# Fitting a nanobody to a charged and greasy nuclease surface

A surface that mixes charged and hydrophobic side chains poses an awkward problem. Burying its greasy parts is favorable, but the same act strips water from nearby charges, which then need new partners. This site, on a GIY-YIG nuclease family protein from a Candidatus Bathyarchaeota archaeon, spreads such a mixture over helices, strands and loops.

Target sequence: MKGVYVLMISVNRDIRINVGALGKINFDKGLYAYVGSGQNNLEKRIRRHLGKTKRKFWHIDYLLDSNHVRVVKFFQKDAEKPAECGIAERISLKGMPVDGFGSSDCKCKSHLFKIKDYQFFREFMQEST

Starting nanobody: QVKLQQSGGGLVQPGGSLRLSCAASESVNSRSEMGWYRQAPGNQRELVATISVRGFTLYADSVKGRFTISRDNAKNTVYLQMNNLEPGDTAVYYCNLVVNVRYGEAKDYWGQGTQVTVSS

Numbering runs sequentially along each chain, without an antibody scheme. All structures and binding effects here are computed, not measured. Each variant is built on the running best, initially the starting nanobody, and compared with it.

## G104->F

Problem: Binder G104, in CDR3, only grazes target K94, G95, M96 and K116. Is G104->F expected to improve, impair or maintain binding?

Solution: It is predicted to improve binding and becomes the running best. F104 rests against target G95, M96, K114, I115 and K116. The ring probably buries nonpolar surface, including lysine carbon chains, that glycine cannot cover.

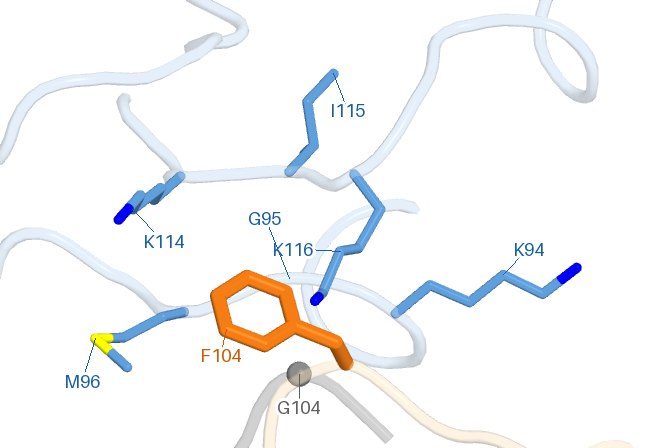
G104->F near target G95, M96 and K114 to K116, with the old residue gray, the new one orange and target residues blue. In every panel, a dashed line is a polar contact in that particular model; the description keeps to bonds found in a majority of the models.

## L58->I + N100->L

Problem: Binder L58 contacts target I87 and F124, while N100 touches target L93 and hydrogen-bonds to its backbone. Should I prioritize L58->I + N100->L?

Solution: No, predicted binding falls. I58 meets target R90 and F124. L100 still touches target L93, but its side chain cannot make the hydrogen bond. That loss is a plausible cause, though this pair does not isolate it.

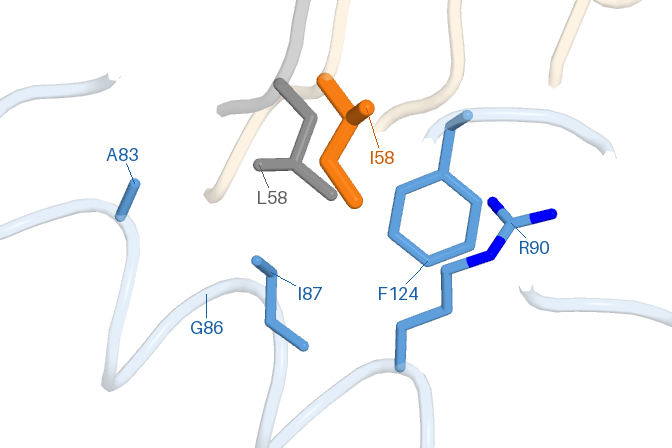
L58->I beside target G86, I87, R90 and F124.

## T50->A + R54->N

Problem: In CDR2, T50 brushes target R90, while R54 forms a salt bridge with target E89 and a hydrogen bond to the target's K107 backbone. Does T50->A + R54->N make the binder less effective?

Solution: No, it is predicted to be about equally effective, and the running best stays. N54 hydrogen-bonds to target E89, which may partly replace the arginine's interactions.

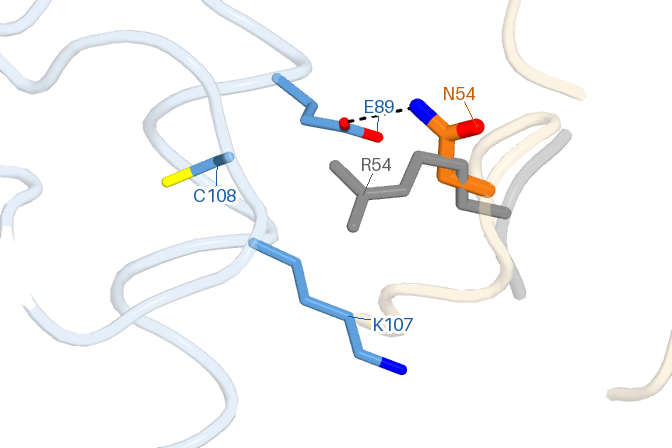
R54->N with target E89, K107 and C108.

## S52->Y + A106->Y

Problem: Binder S52 hydrogen-bonds to target E89, and A106 lies against target K94. Does S52->Y + A106->Y help or hurt?

Solution: It hurts predicted binding badly. No reliable bound structure emerges, so there are no new contacts to read. One or both of these small residues may sit where a tyrosine cannot fit.

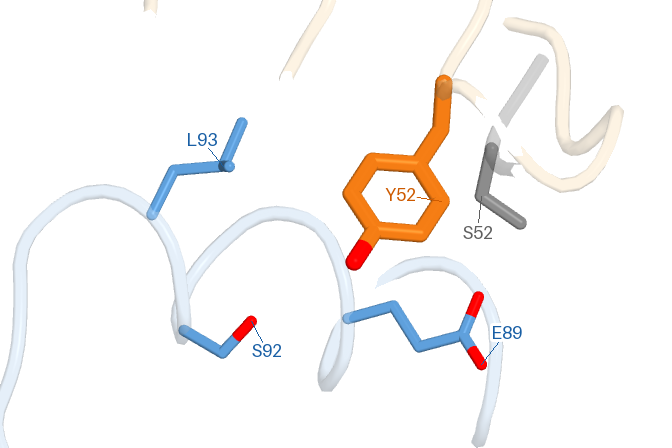
S52->Y near target E89, S92 and L93.

## T50->L

Problem: Binder T50 makes only glancing contact with target R90. Would you expect T50->L to improve, impair or maintain binding?

Solution: It is expected to impair binding. L50 now presses against target R90, while binder R54 loses its hydrogen bond to target K107. Leucine may crowd a charged group to which it offers no polar partner, so extra contact need not be a gain.

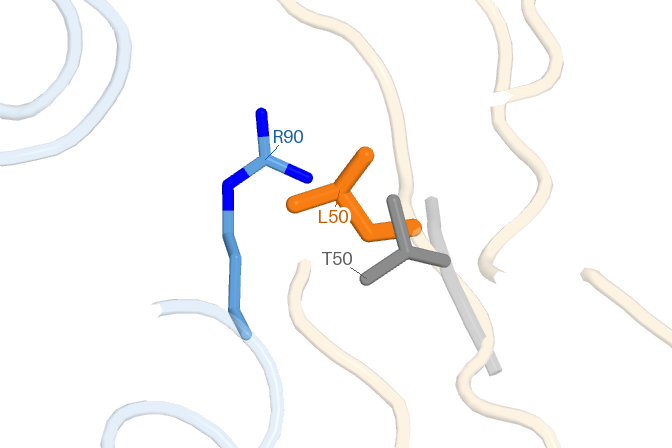
T50->L beside target R90.

## R31->V + Y103->L

Problem: Binder R31 skims target S92 and L93. Binder Y103 contacts target M96 and shares a backbone-to-backbone hydrogen bond with target G95. Does R31->V + Y103->L deserve priority?

Solution: No, computed binding falls. V31 settles against target L93 and L103 keeps the contact with target M96, but the backbone bond disappears. A shift in CDR3 could be responsible, although either substitution may carry the cost.

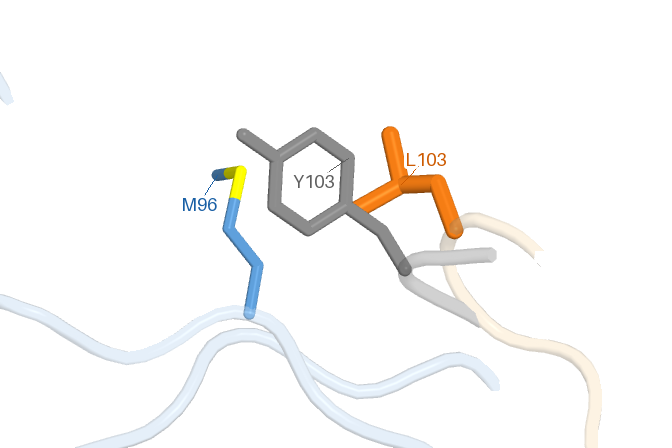
Y103->L next to target M96.

## F56->L + F104->D

Problem: Binder F56 covers target C85, G86 and E89, and F104 covers target G95, M96 and K114 to K116. Does F56->L + F104->D render the binder less effective?

Solution: Yes, far less effective in the prediction, which cannot place it with confidence. Despite the nearby lysines, aspartate is probably a poor replacement for a ring that buries nonpolar surface. Losing the ring at position 56 may also contribute.

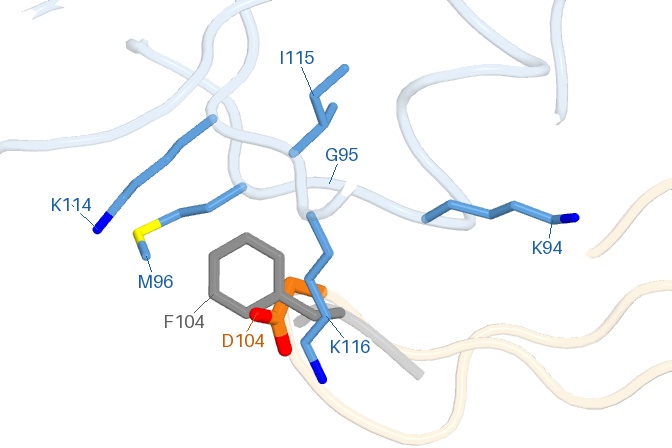
F104->D among target K94 to M96 and K114 to K116.

## F56->Y

Problem: Binder F56, in CDR2, lies on the target helix at C85, G86 and E89. Does F56->Y help or hurt?

Solution: Neither: predicted binding is about the same, and the running best keeps F56. Tyrosine covers the same target residues, suggesting that the ring does the work and the hydroxyl adds little here.

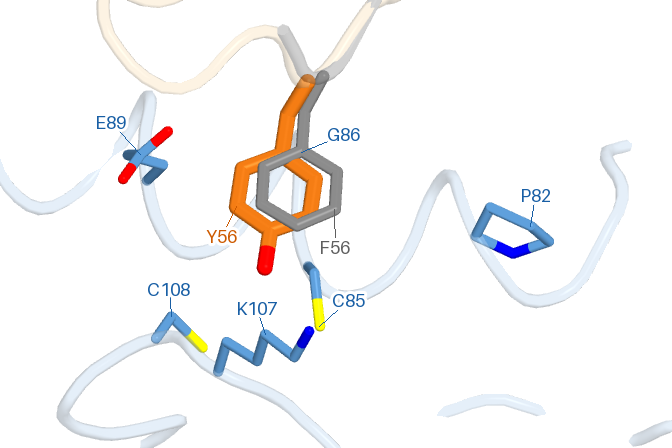
F56->Y with target C85, G86, E89 and their neighbors.

## V98->L

Problem: Binder V98, in CDR3, touches target L93. Estimate whether V98->L improves, impairs or maintains predicted binding.

Solution: It improves predicted binding and joins F104 in the running best. L98 reaches target K94 as well as L93. Its longer side chain probably fills this space better, enough to outweigh contacts lost in CDR2, including the bond from R54 to target K107.

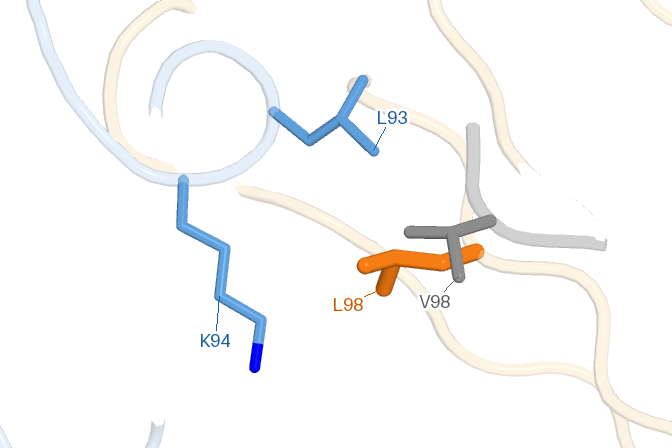
V98->L against target L93 and K94.

## E33->D

Problem: Binder E33, in CDR1, lies against target R90 and L93 and forms a salt bridge with that arginine. Should I prioritize E33->D?

Solution: There is no particular reason to, as predicted binding is essentially unchanged, and E33 stays. D33 retains the salt bridge and the contact with target L93, so charge seems to matter more than length.

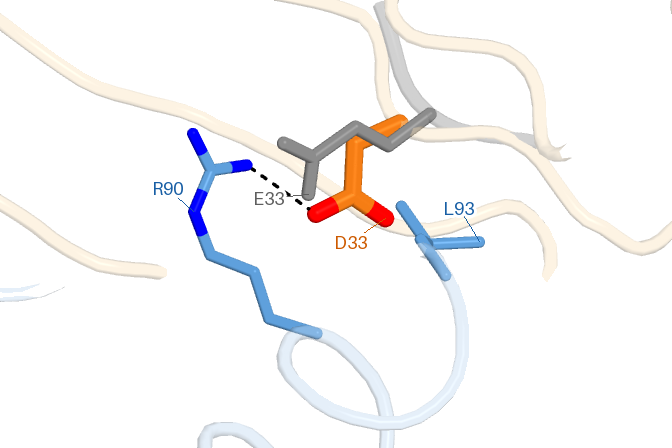
E33->D facing target R90 and L93.

## S32->L

Problem: Binder S32 is only just in contact with target L93. Does S32->L make the binder less effective?

Solution: Yes, it is predicted to be much less effective. L32 makes the same marginal contact, so the interface does not explain the drop. Perhaps CDR1 needs serine here to hold its shape.

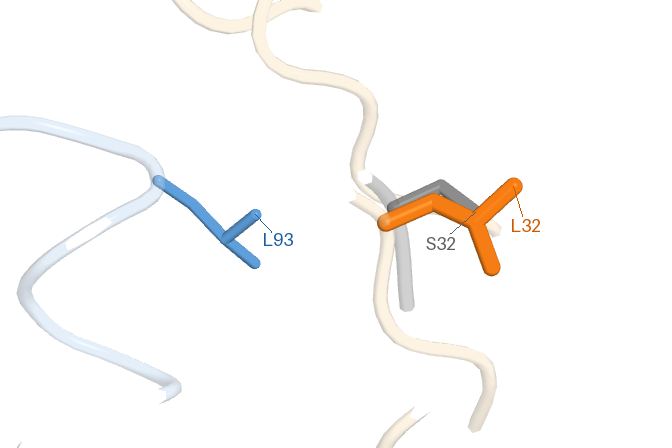
S32->L near target L93.

## N100->I

Problem: Binder N100 rests on target L93 and hydrogen-bonds to its backbone. Does N100->I help or hurt?

Solution: It hurts modelled binding severely, leaving no trustworthy pose. Like leucine earlier, isoleucine has no polar side-chain atoms to offer the target backbone. Both results suggest that the asparagine amide helps anchor CDR3.

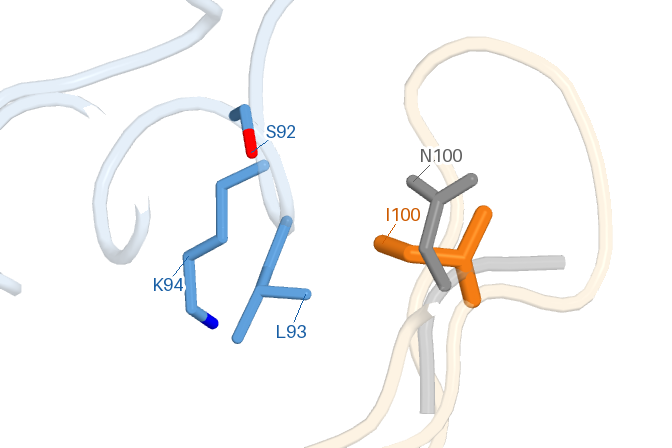
N100->I beside target S92, L93 and K94.

## L58->I + L98->I

Problem: Binder L58 currently touches target K77, R90 and F124, and L98 touches target L93 and K94. Is L58->I + L98->I expected to improve, impair or maintain binding?

Solution: It is predicted to maintain binding and is not carried forward. I58 fits against target G86, I87, R90 and F124, while I98 loses target K94. A gain at one position may cancel a loss at the other.

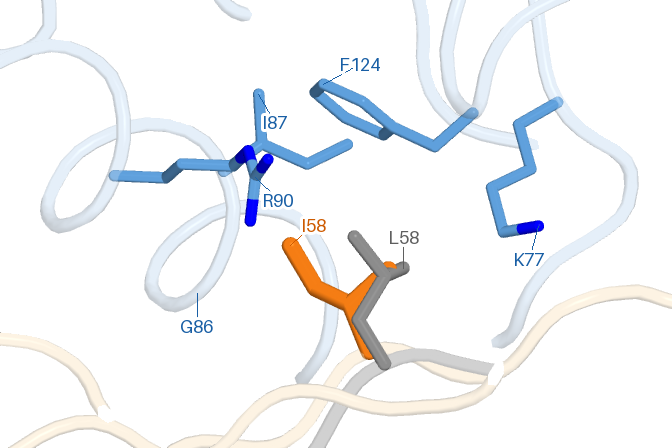
L58->I among target K77, G86, I87, R90 and F124.

## E33->A + Y103->P

Problem: Binder E33 pairs with target R90 and touches target L93. Binder Y103 contacts target M96 and P97, and its backbone bonds to target G95. Should E33->A + Y103->P be a priority?

Solution: No, predicted binding falls. A33 scarcely reaches the target, and P103 makes no consistent contact. The missing salt bridge is a reasonable suspect, but the pair leaves the blame unresolved.

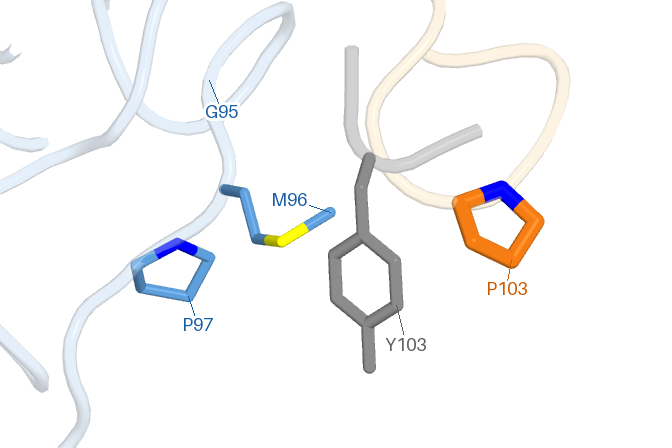
Y103->P near target G95, M96 and P97.

## F56->Y + Y103->P

Problem: Binder F56 now contacts target G86 and E89, while Y103 retains its contacts with target G95, M96 and P97. Does F56->Y + Y103->P render the binder less effective?

Solution: No, it is predicted to be more effective, and both substitutions enter the running best. Y56 adds target C85, P103 touches target M96, and binder R54 regains its salt bridge with target E89. Proline may stiffen CDR3 usefully, even without the backbone bond to target G95. However, F56->Y alone is neutral on an earlier background only, so the credit remains shared.

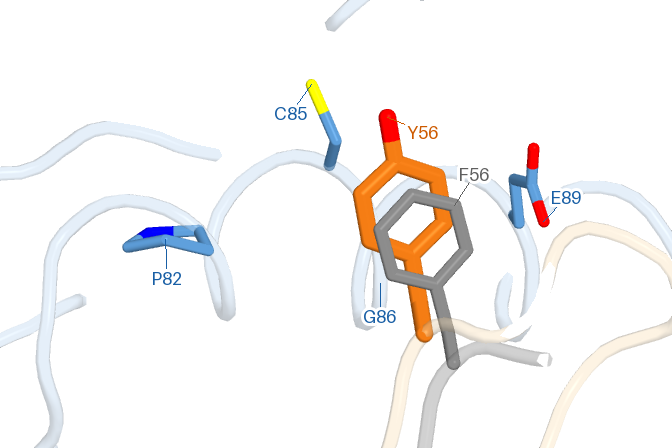
F56->Y alongside target P82, C85, G86 and E89.

## N29->S + L58->I

Problem: Binder N29 has no lasting contact with the target, and L58 touches target I87 and F124. Does N29->S + L58->I help or hurt?

Solution: It helps predicted binding, and the variant becomes the running best. S29 also makes no stable contact, while I58 adds target G86 and R90. Isoleucine's branching may suit the helix, with its earlier partner substitutions masking the benefit, but an indirect effect of S29 is also possible.

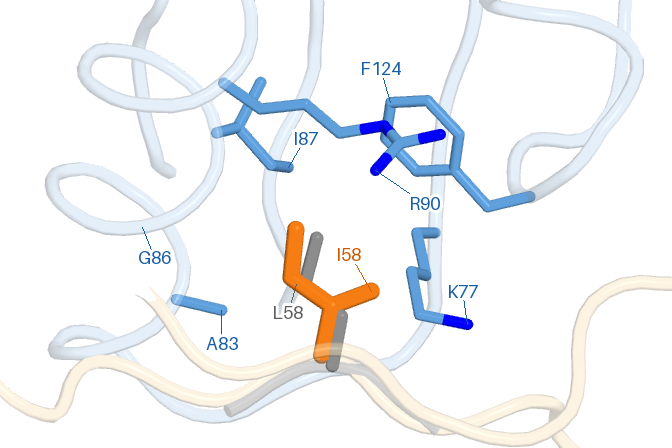
L58->I with target G86, I87, R90, F124 and nearby residues.

## S32->A + F104->W

Problem: Binder S32 grazes target L93, and F104 sits on target G95, M96 and K114 to K116. Estimate whether S32->A + F104->W improves, impairs or maintains predicted binding.

Solution: It greatly impairs predicted binding. W104 contacts target G95, M96 and P97 but leaves K114 to K116, and binder N100 loses its hold on target L93. The larger ring may displace CDR3, although position 32 is also sensitive and could share the blame.

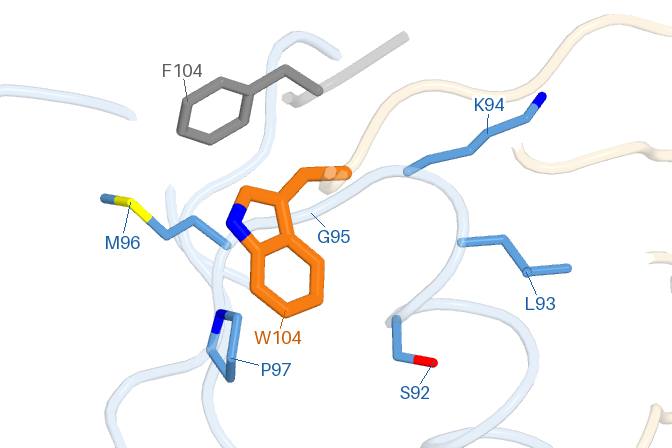
F104->W near target S92 to P97, with the old binder overlaid on the new pose.

## E33->A

Problem: Binder E33 lies against target R90 and forms a salt bridge with it. Should I prioritize E33->A when choosing which binders to make?

Solution: No, computed binding falls sharply. A33 only brushes target R90 and L93, and binder Y37 also loses its hydrogen bond to that arginine. Since aspartate is tolerated, the negative charge is probably what position 33 needs.

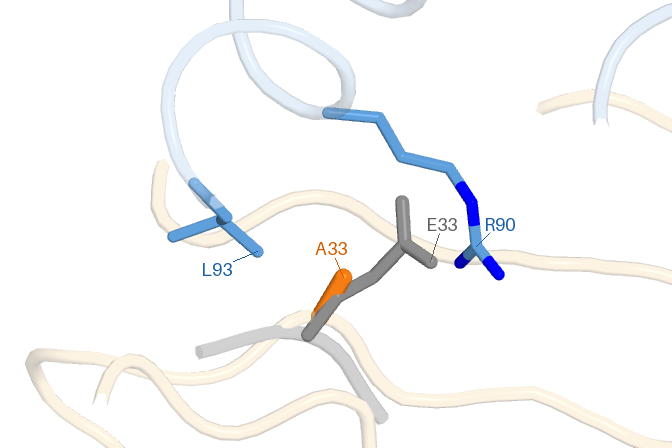
E33->A opposite target R90 and L93.

## What this target wants from a binder

The best design overall carries N29->S + F56->Y + L58->I + V98->L + Y103->P + G104->F. It is predicted to bind far better than the start, with a confidently modelled interface.

Final nanobody: QVKLQQSGGGLVQPGGSLRLSCAASESVSSRSEMGWYRQAPGNQRELVATISVRGYTIYADSVKGRFTISRDNAKNTVYLQMNNLEPGDTAVYYCNLLVNVRPFEAKDYWGQGTQVTVSS

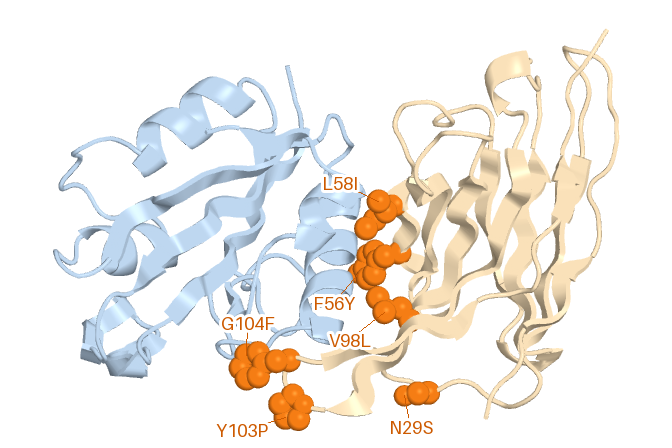
The final complex, with the target pale blue, the binder pale orange and side chains that differ from the start as orange spheres.

The predictions favor well-sized hydrophobic groups in CDR3: phenylalanine at binder position 104 for the target patch around M96 and I115, and leucine at 98 for target L93 and K94. In CDR2 they favor an aromatic ring at 56 against the target helix. Isoleucine at 58, proline at 103 and serine at 29 have support only in combinations.

They also favor keeping the polar anchors: an acid at binder position 33 for target R90, and asparagine at 100 for the target's L93 backbone. Polar residues at 52 and 54 complement target E89, and binder S32 appears worth preserving despite its minimal contact.

The same predictions argue against hydrophobic replacements at 33 or 100, and against leucine at 32 or 50. With less certainty, because the evidence comes from pairs, they disfavor tyrosines at 52 and 106, and aspartate or tryptophan at 104.